User: The target is a DUF444 family protein from Alphaproteobacteria.
Target sequence: MDIRFNRFEPQPLPNASAVMFCLMDVSASMGEREKDLAKRFFVLLHLFLKRRYERIDIVFIRHTDEAGEVDENTFFYSKQSGGTVVSTALEEMLRVIRERYPAHEWNIYAAQASDGENISGDSERCASLLHDELMGLCQYYAYVEIIDERETEIFGTTDNGTSLWRAYRTVDGEWPNFQMTRIAKPADIYPVFRKLFGKQPEMQLRK
Starting minibinder, the first reference: MKEELDRLKDEFYEVDEKFEERYEEKKAKGDDNFDDDDELMELMQKLFRILEAYTDLFMEYLRRRRRRRDDDDD

The predicted pose of the binder on its target:
Amino acid sequence: MDIRFNRFEPQPLPNASAVMFCLMDVSASMGEREKDLAKRFFVLLHLFLKRRYERIDIVFIRHTDEAGEVDENTFFYSKQSGGTVVSTALEEMLRVIRERYPAHEWNIYAAQASDGENISGDSERCASLLHDELMGLCQYYAYVEIIDERETEIFGTTDNGTSLWRAYRTVDGEWPNFQMTRIAKPADIYPVFRKLFGKQPEMQLRK
Amino acid sequence: MKEELDRLKDEFYEVDEKFEERYEEKKAKGDDNFDDDDELMELMQKLFRILEAYTDLFMEYLRRRRRRRDDDDD
């Protein structure tokens, strides 16, 4: 058959525009400390993106048991409400991609922040959406889980962890453009950010 | 307020560039002991302080804009 092969590689498109999807959990489980950490992480991300890209679009999506695209002020000053169905944020991201950001014209990046709480059964759906749809579209996808400092030893030494963390481990094992990490305190933010989004793209493609 | 945000942003970028230069210098020498480098540690602490100041001011800036929109309830 055809000996030459068409190979999809998640490489930045030269001269293409970039879009960053910022997904934030604003459910009731995210207390003020967790929200503050997530917001500070996204402020740092915003600073880096504006410097590194001459033109970049930023799409803010917040979620509880449902998700929606919001403006910058709403994203950073969202009040907590409702439960947690993380897959709705991924579905909303896909909807926005289909409507405005086709992957052949845009370099698509994402960062997701959550405390890992999710309704029973939904974390497997999130992993399926990443495996089957999003990771083939994205140049890079970063997941940051906000944890309590006391929990660092427990989660760092076993395969336990939240249902979302465990489901995302399957994505991490298969997709080199996916990374996941944890933040427990403000001093973690800059070092974790550098791990995730350090120098251009060679660092992003490395685990 | 916007002028101070820009100043902090520029300072952050300047110090971040110095951090990158030192980091790459060590990486090029095959030295991956970053935690013991006094210069990297000093730059990291400075970046943390600038980032905190910027973030606090940025959020206050957004809060004041939100408050004005609420007061202009037409």
């Amino acid at each position: 058959m055809d000996i030459r092969f068409n190979r999809f590689e998640p490489q930045p498109l030269p001269n293409a525009s970039a879009v960053m999807f910022c997904l934030m959990d604003v459910s009731a489980s995210m207390g003020e400390r967790e929200k503050d950490l997530a917001k500070r992480f996204f402020v740092l991300l915003h600073l880096f993106l504006k410097r590194r890209y001459e033109r970049i679009d930023i799409v803010f999506i917040r979620h509880t048991d449902e998700a929606g695209e919001v403006d910058e002020n709403t994203f950073f000053y969202s009040k907590q409400s409702g439960g947690t169905v993380v897959s709705t944020a991924l579905e909303e991201m896909l909807r926005v991609i289909r409507e405005r950001y086709p992957a052949h014209e845009w370099n698509i990046y994402a960062a997701q922040a959550s405390d890992g709480e999710n309704i029973s059964g939904d974390s497997e759906r999130c992993a399926s959406l990443l495996h089957d749809e999003l990771m083939g579209l994205c140049q890079y996808y970063a997941y940051v889980e906000i944890i309590d400092e006391r929990e660092t030893e427990i989660f760092g030494t076993t395969d336990n962890g939240t249902s979302l963390w465990r489901a995302y481990r399957t994505v991490d094992g298969e997709w080199p453009n996916f990374q996941m990490t944890r933040i427990a305190k403000p001093a973690d933010i800059y070092p974790v950010f550098r791990k995730l989004f350090g120098k251009q793209p060679e660092m992003q493609l490395r685990k | 307020m916007k002028e101070e945000l820009d100043r902090l942003k520029d300072e952050f970028y300047e110090v971040d560039e110095k951090f990158e230069e030192r980091y790459e210098e060590k990486k090029a020498k095959g030295d991956d002991n970053f935690d013991d480098d006094d210069e990297l540690m000093e730059l990291m602490q400075k970046l943390f302080r600038i980032l905190e100041a910027y973030t606090d001011l940025f959020m206050e800036y957004l809060r004041r804009r939100r408050r004005r929109r609420d007061d202009d309830d037409d």
Every structure and every outcome discussed here is a model's prediction, not an experimental result. What does the variant p.Phe48Leu + p.Arg68Gly do?

Model: Both positions are in the binder's helix 2. Phe48 packs on the target's Pro186 and Ala187, while Arg68 has no steady target contact. The pair is predicted to strengthen binding, so it becomes the reference. Leu48 now packs on target Ala187 and Tyr190, and the binder's Leu62 loses Tyr77. A smaller greasy side chain may suit this spot better, but the two substitutions are not separated.

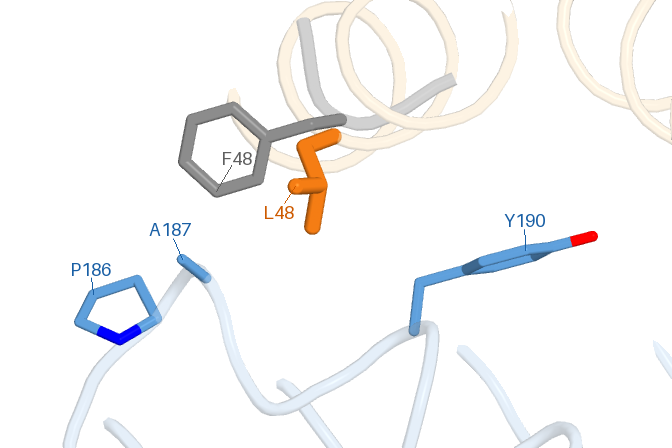
Binder p.Phe48Leu beside target Pro186, Ala187 and Tyr190, with the old side chain gray, the new one orange and the target's residues blue. Each close-up shows one of several predicted models, with close polar atoms joined by dashes; the text goes by what most predictions agree on, which may be fewer bonds.

User: Next is p.Tyr13Phe, which removes a single hydroxyl. What does Tyr13 do beforehand?

Model: It sits in helix 1, where its side chain hydrogen-bonds to the backbone of target Leu47 and packs on Leu47 and Arg51. Predicted binding is improved without the hydroxyl, and Phe13 is carried forward. The ring now packs on target Leu47, Phe48 and Arg51. The hydrogen bond is gone, as is a salt bridge from the binder's Asp16 to Arg51. The likely reason is that a fully nonpolar ring fits this largely greasy patch better.

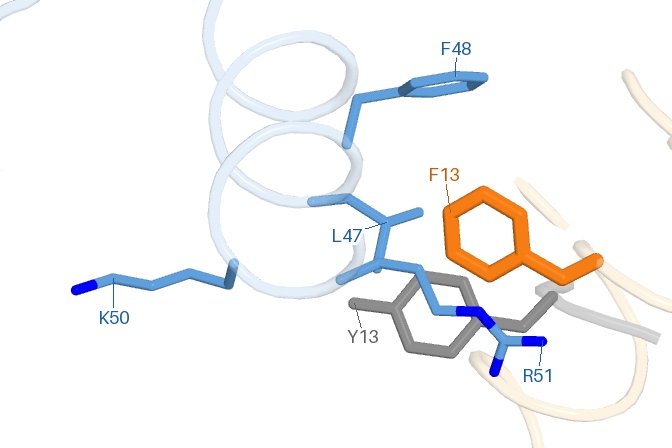
Binder p.Tyr13Phe with target Leu47, Phe48, Lys50 and Arg51.

User: Suppose the tyrosine returns alongside a new aromatic: p.Phe13Tyr + p.Glu24Trp?

Model: In the reference, Phe13 packs on target Leu47, Phe48 and Arg51, and Glu24, further along helix 1, only grazes Lys199. The calculation disfavors this variant, and the reference stays. That happens even though Tyr13 regains its hydrogen bond to the Leu47 backbone, Asp16 and Glu17 both form salt bridges with target Arg51, and Trp24 packs on Gln200. The tyrosine probably accounts for some of the loss, given the previous comparison; the tryptophan's share is unknown.

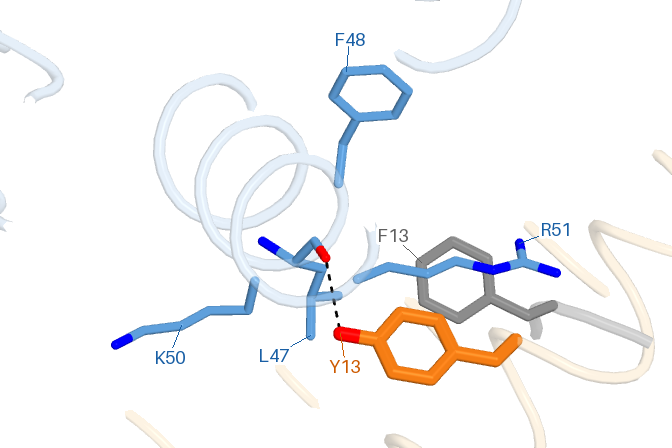
Binder p.Phe13Tyr with target Leu47, Phe48, Lys50 and Arg51.

User: What if position 13 stays greasy but loses its ring, as in p.Phe13Ile + p.Glu52Asn?

Model: Phe13 has the same three target partners as before, and Glu52, in helix 2, makes only slight contact with target Arg40. Predicted binding is greatly reduced, so the reference is kept. Ile13 packs on Arg51 alone, while Asn52 gains a hydrogen bond to Arg40. Losing the broad aromatic surface is a plausible cause, though Glu52Asn also gives up a negative charge near an arginine.

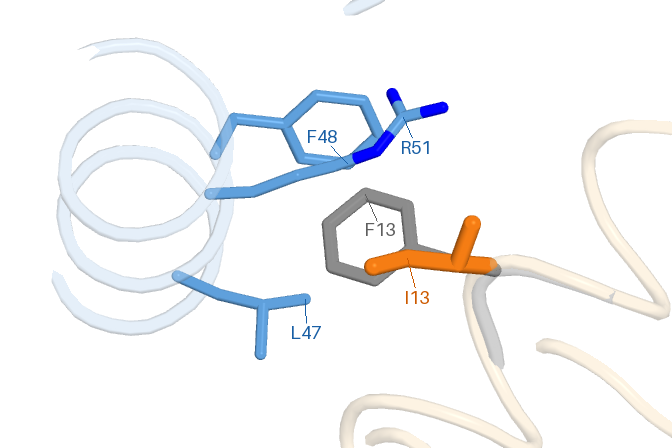
Binder p.Phe13Ile with target Leu47, Phe48 and Arg51.

User: And p.Met59Phe + p.Asp73Glu?

Model: Met59, in helix 2, packs on target Phe76 and Tyr77, and its backbone hydrogen-bonds to Tyr77. Asp73, in the loop at the binder's end, has no steady target contact. Predicted binding is essentially unchanged, and the reference stays. Phe59 packs on target Lys39, Val43 and Phe76, and position 73 remains without contact. One set of contacts seems to replace another at little net gain.

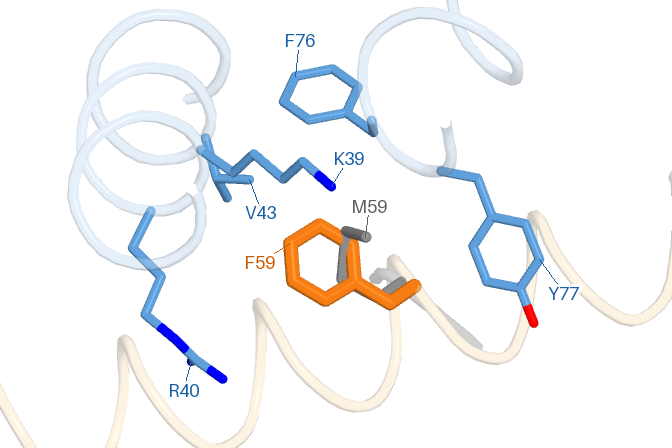
Binder p.Met59Phe with target Lys39, Arg40, Val43, Phe76 and Tyr77.

User: How about three charged positions at once: p.Asp16Glu + p.Arg66Glu + p.Arg69Ala?

Model: Asp16, in helix 1, hydrogen-bonds to target Tyr190. In helix 2, Arg66 packs on target Asn73 and Arg69 makes slight contact with target Asp71. The calculation sees no real difference, so nothing is carried forward. Glu16 packs on target Phe48 and Tyr190, Glu66 on Tyr77, and Ala69 touches nothing steadily; the binder's Tyr23 also gains Arg194. Any opposing effects within the trio would be hidden.

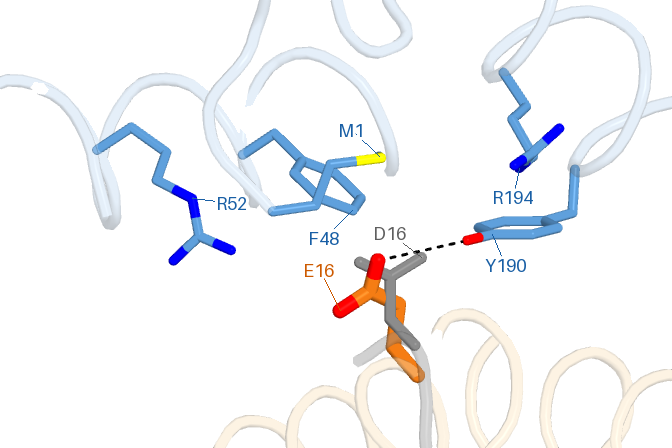
Binder p.Asp16Glu with target Met1, Phe48, Arg52, Tyr190 and Arg194.

User: Now p.Leu51Phe, a larger side chain in helix 2. What does Leu51 touch?

Model: It packs on target Leu44. The substitution is predicted to weaken binding, and Leu51 stays in the reference. Phe51 actually reaches more of the target, packing on Arg40, Leu44 and Ile189. Elsewhere, though, the binder's Phe19 loses Tyr190 and Met44 loses Pro191. The ring's extra bulk may disturb its neighbors' packing.

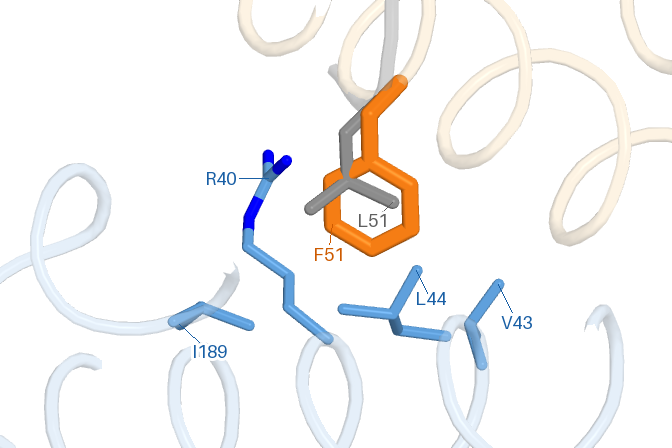
Binder p.Leu51Phe with target Arg40, Val43, Leu44 and Ile189.

User: Phenylalanine at 59 comes back in new company: p.Leu47Val + p.Thr55Ser + p.Met59Phe?

Model: All three are in helix 2. Leu47 packs on target Tyr190, Thr55 on Val43, and Met59 on Phe76 and Tyr77, with its backbone hydrogen bond to Tyr77. This time predicted binding is improved, and the whole trio enters the reference. Val47 keeps Tyr190, Ser55 packs on target Arg40, and Phe59 packs on Lys39, Arg40 and Val43. Asp16 also packs on Tyr190. Phe59 brought no clear gain in its earlier pairing, so the credit can't be assigned to any one member.

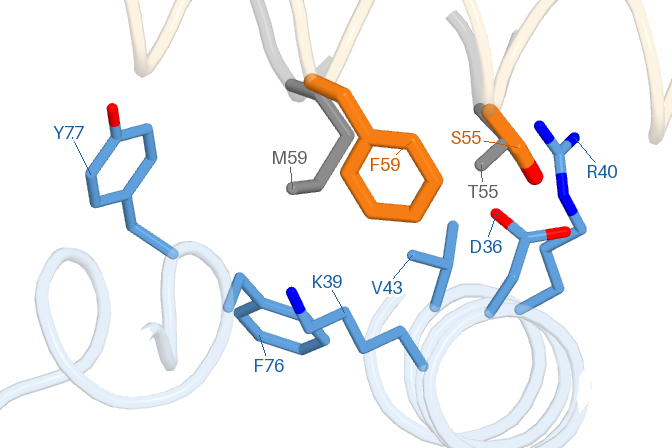
Binder p.Thr55Ser and p.Met59Phe with target Asp36, Lys39, Arg40, Val43, Phe76 and Tyr77.

User: What about two neighboring aromatics in helix 1, p.Phe12Trp + p.Phe13Tyr?

Model: Phe12 packs on target Leu44 and Tyr190; Phe13 packs on Leu47, Phe48 and Arg51. The variant is disfavored by the calculation, and both phenylalanines remain. Trp12 keeps Phe12's partners. Tyr13 hydrogen-bonds to the Leu47 backbone through its side chain and to Arg51 through its own backbone, and Asp16 forms a salt bridge with Arg51. Met44, however, loses Tyr190. The added hydroxyl again goes with a weaker prediction, but tryptophan's effect is not isolated.

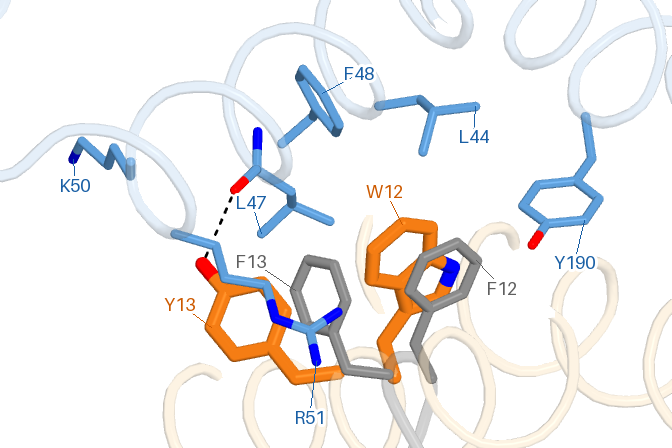
Binder p.Phe12Trp and p.Phe13Tyr with target Leu44, Leu47, Phe48, Lys50, Arg51 and Tyr190.

User: Does p.Glu17Phe matter, swapping a charge for a ring in helix 1?

Model: In the current reference, Glu17 makes no steady target contact. Predicted binding is about the same after the substitution, so Glu17 stays. Phe17 finds no steady partner either, which fits a position at the margin of the interface.

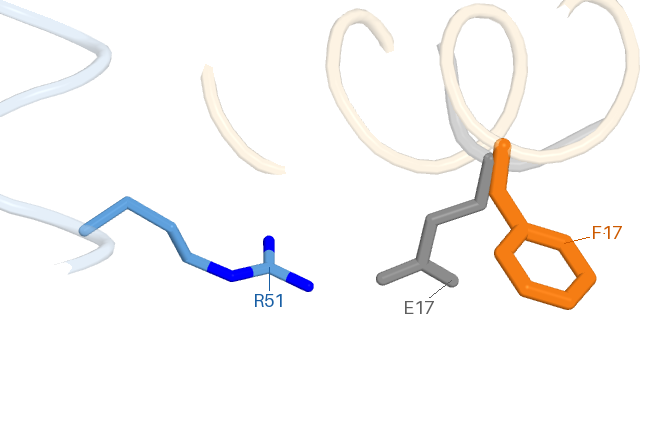
Binder p.Glu17Phe with target Arg51.

User: Then p.Leu48Arg + p.Arg63Ile, which moves positive charge around helix 2?

Model: Leu48 packs on target Ala187 and Tyr190, and Arg63 packs on Tyr77. The variant is predicted to weaken binding severely, and the reference stands. Arg48 has only slight contact with Pro186 and Ala187, while Ile63 keeps Tyr77. The binder also shifts on the target, and Phe59 loses Arg40. A likely reason is that a charged side chain is poorly suited to a greasy contact, though Arg63Ile may contribute.

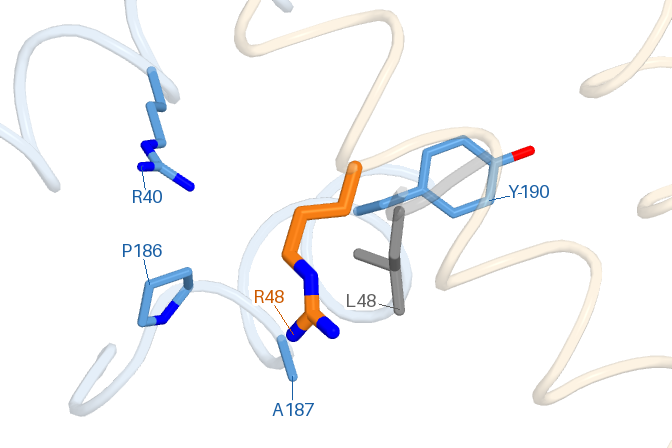
Binder p.Leu48Arg with target Arg40, Pro186, Ala187 and Tyr190.

User: What follows from p.Phe59Gln + p.Leu62Ile?

Model: Phe59 packs on target Lys39, Arg40 and Val43, and Leu62, also in helix 2, packs on Asn73 and Phe76. Here too the predicted loss is large, and neither substitution is kept. Gln59 has little more than a glancing contact with Lys39, Ile62 retains only Asn73, and Met44 loses Tyr190. Replacing an aromatic ring with a polar chain probably costs packing, but the pair leaves each share unresolved.

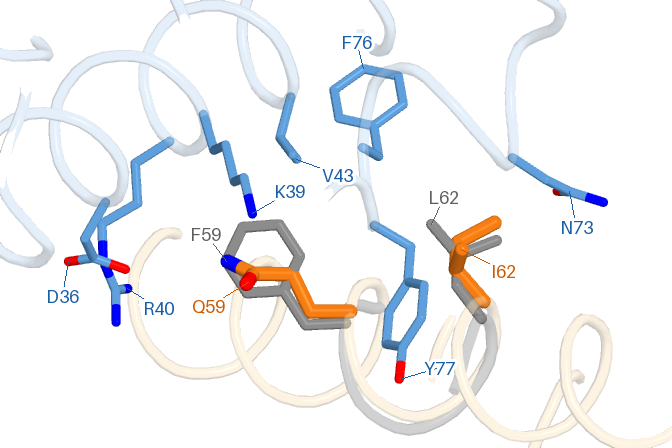
Binder p.Phe59Gln and p.Leu62Ile with target Asp36, Lys39, Arg40, Val43, Asn73, Phe76 and Tyr77.

User: Consider p.Arg63Pro alone. Is Arg63 still on Tyr77?

Model: Yes, it packs there from helix 2. The calculation disfavors proline, so Arg63 stays. The contacts don't explain this: Pro63 still packs on Tyr77, Phe58 gains target His46, Leu62 gains Tyr77, and Phe59's backbone hydrogen-bonds to Tyr77. Proline commonly disrupts helices, so strain in helix 2 is a reasonable inference.

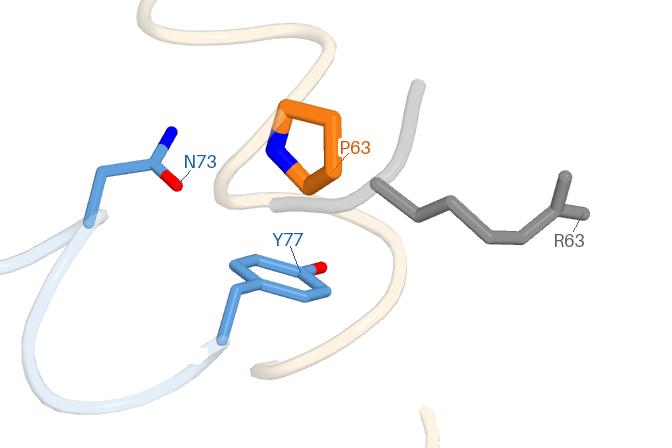
Binder p.Arg63Pro with target Asn73 and Tyr77.

User: And p.Phe13Met + p.Glu20Lys + p.Leu62Met?

Model: Phe13 packs on target Leu47, Phe48 and Arg51. Glu20, in helix 1, has a salt bridge with Arg194 and both packs on and hydrogen-bonds to Gln200. Leu62 packs on Asn73 and Phe76. Predicted binding is reduced, and the reference is unchanged. Met13 packs on Arg51 and Arg52, Lys20 on Arg194, and Met62 on Glu72 and Tyr77, with a backbone hydrogen bond to Asn73. Lys20 puts positive charge against a positive arginine, a probable handicap, but all three changes are entangled.

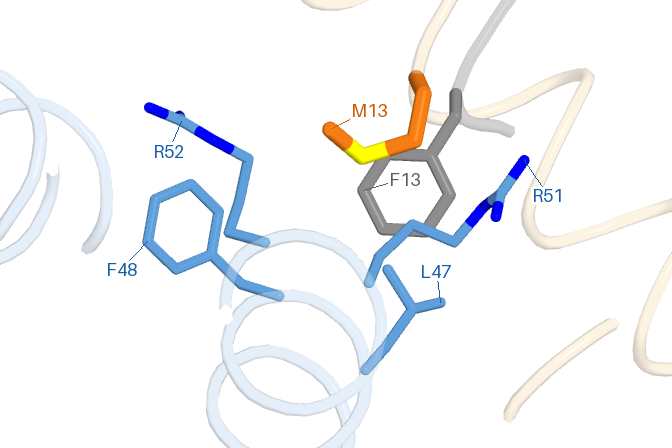
Binder p.Phe13Met with target Leu47, Phe48, Arg51 and Arg52.

User: Could a hydroxyl help at another ring, with p.Phe58Tyr?

Model: Phe58, in helix 2, packs on target Val43 and Phe76. Predicted binding is unchanged to any meaningful degree, and Phe58 is retained. Tyr58 keeps both partners, adds packing on His46 and hydrogen-bonds to Glu72. The new polar contact may simply offset the cost of burying a hydroxyl.

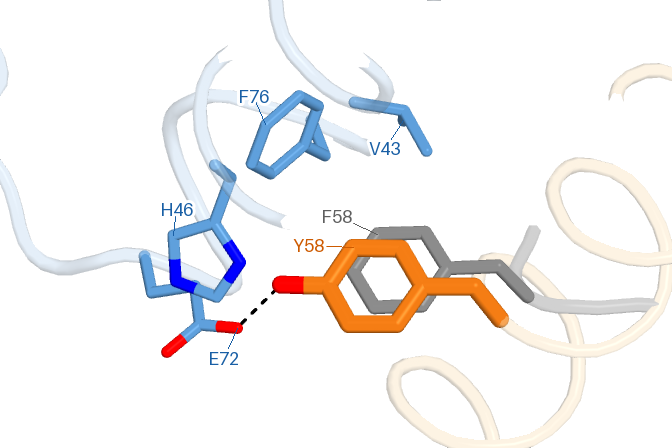
Binder p.Phe58Tyr with target Val43, His46, Glu72 and Phe76.

User: What about p.Glu24Thr + p.Lys27Glu, toward the end of helix 1?

Model: Glu24 now packs on target Gln200, and Lys27 has no steady target contact. The calculation again shows no clear change, so the reference remains. Neither Thr24 nor Glu27 makes a steady contact, suggesting that the Gln200 packing contributes little.

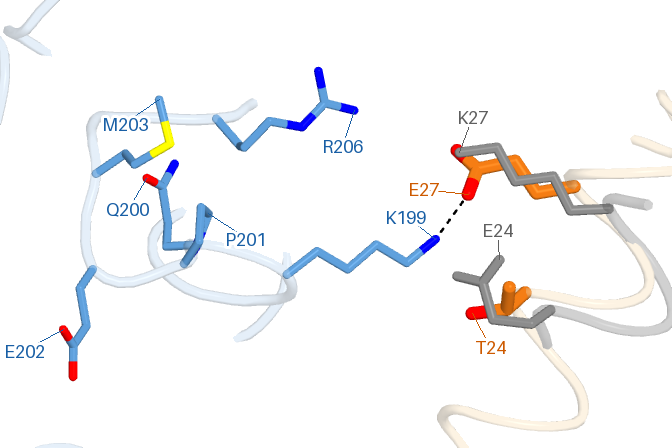
Binder p.Glu24Thr and p.Lys27Glu with target Lys199, Gln200, Pro201, Glu202, Met203 and Arg206.

User: And proline at that same position, p.Glu24Pro?

Model: The starting point is the same, with Glu24 packing on Gln200. This variant is predicted to weaken binding, and Glu24 is kept. Pro24 loses Gln200, and the binder's Phe19 loses Arg194. Since threonine gives up the Gln200 contact at no clear cost, proline's tendency to disturb a helix is the likelier problem.

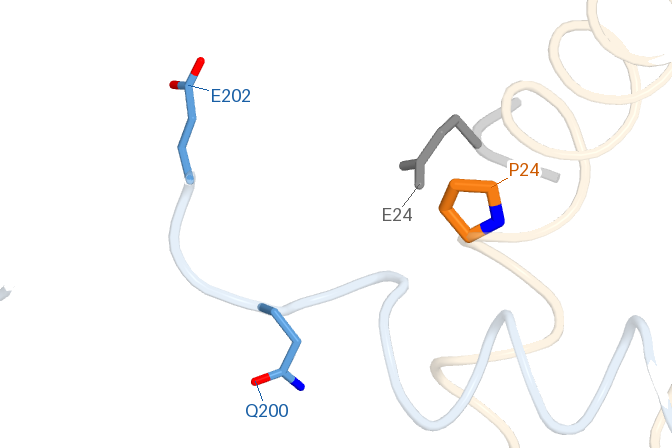
Binder p.Glu24Pro with target Gln200 and Glu202.

User: Which design comes out best, and what does this target want from a binder?

Model: The best is the reference formed by p.Leu47Val + p.Thr55Ser + p.Met59Phe on top of the earlier gains. It also carries p.Tyr13Phe, p.Phe48Leu and p.Arg68Gly, and its predicted binding is far stronger than the starting design's.
Best design: MKEELDRLKDEFFEVDEKFEERYEEKKAKGDDNFDDDDELMELMQKVLRILEAYSDLFFEYLRRRRRGRDDDDD

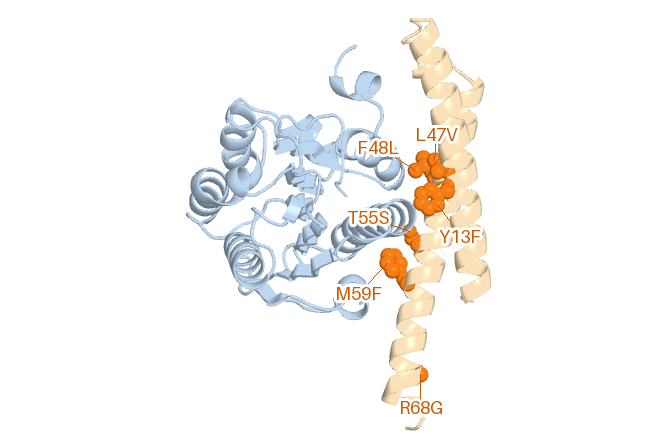
The whole final complex, target pale blue and binder pale orange, with side chains that differ from the start as orange spheres.

The predictions favor two binder helices presenting a greasy face with acids around it. Position 13 wants phenylalanine against target Leu47, Phe48 and Arg51: tyrosine is worse, and isoleucine and methionine appear only in losing combinations. Position 48 favors leucine near Ala187 and Tyr190, with arginine a probable mistake. Leucine beats phenylalanine at 51, so more contact is not always better. At 59, phenylalanine or methionine seems workable and glutamine risky, while 58 accepts phenylalanine or tyrosine.

Acids suit the target's arginines: Asp16 pairs with Arg52, Glu20 with Arg194 and Asp56 with Arg40. Only Glu20 is tested by charge reversal, and only in a mixed variant; Asp56 is never varied. Positions 17 and 24 tolerate some changes, but proline is best avoided at 24 and 63, within the helices.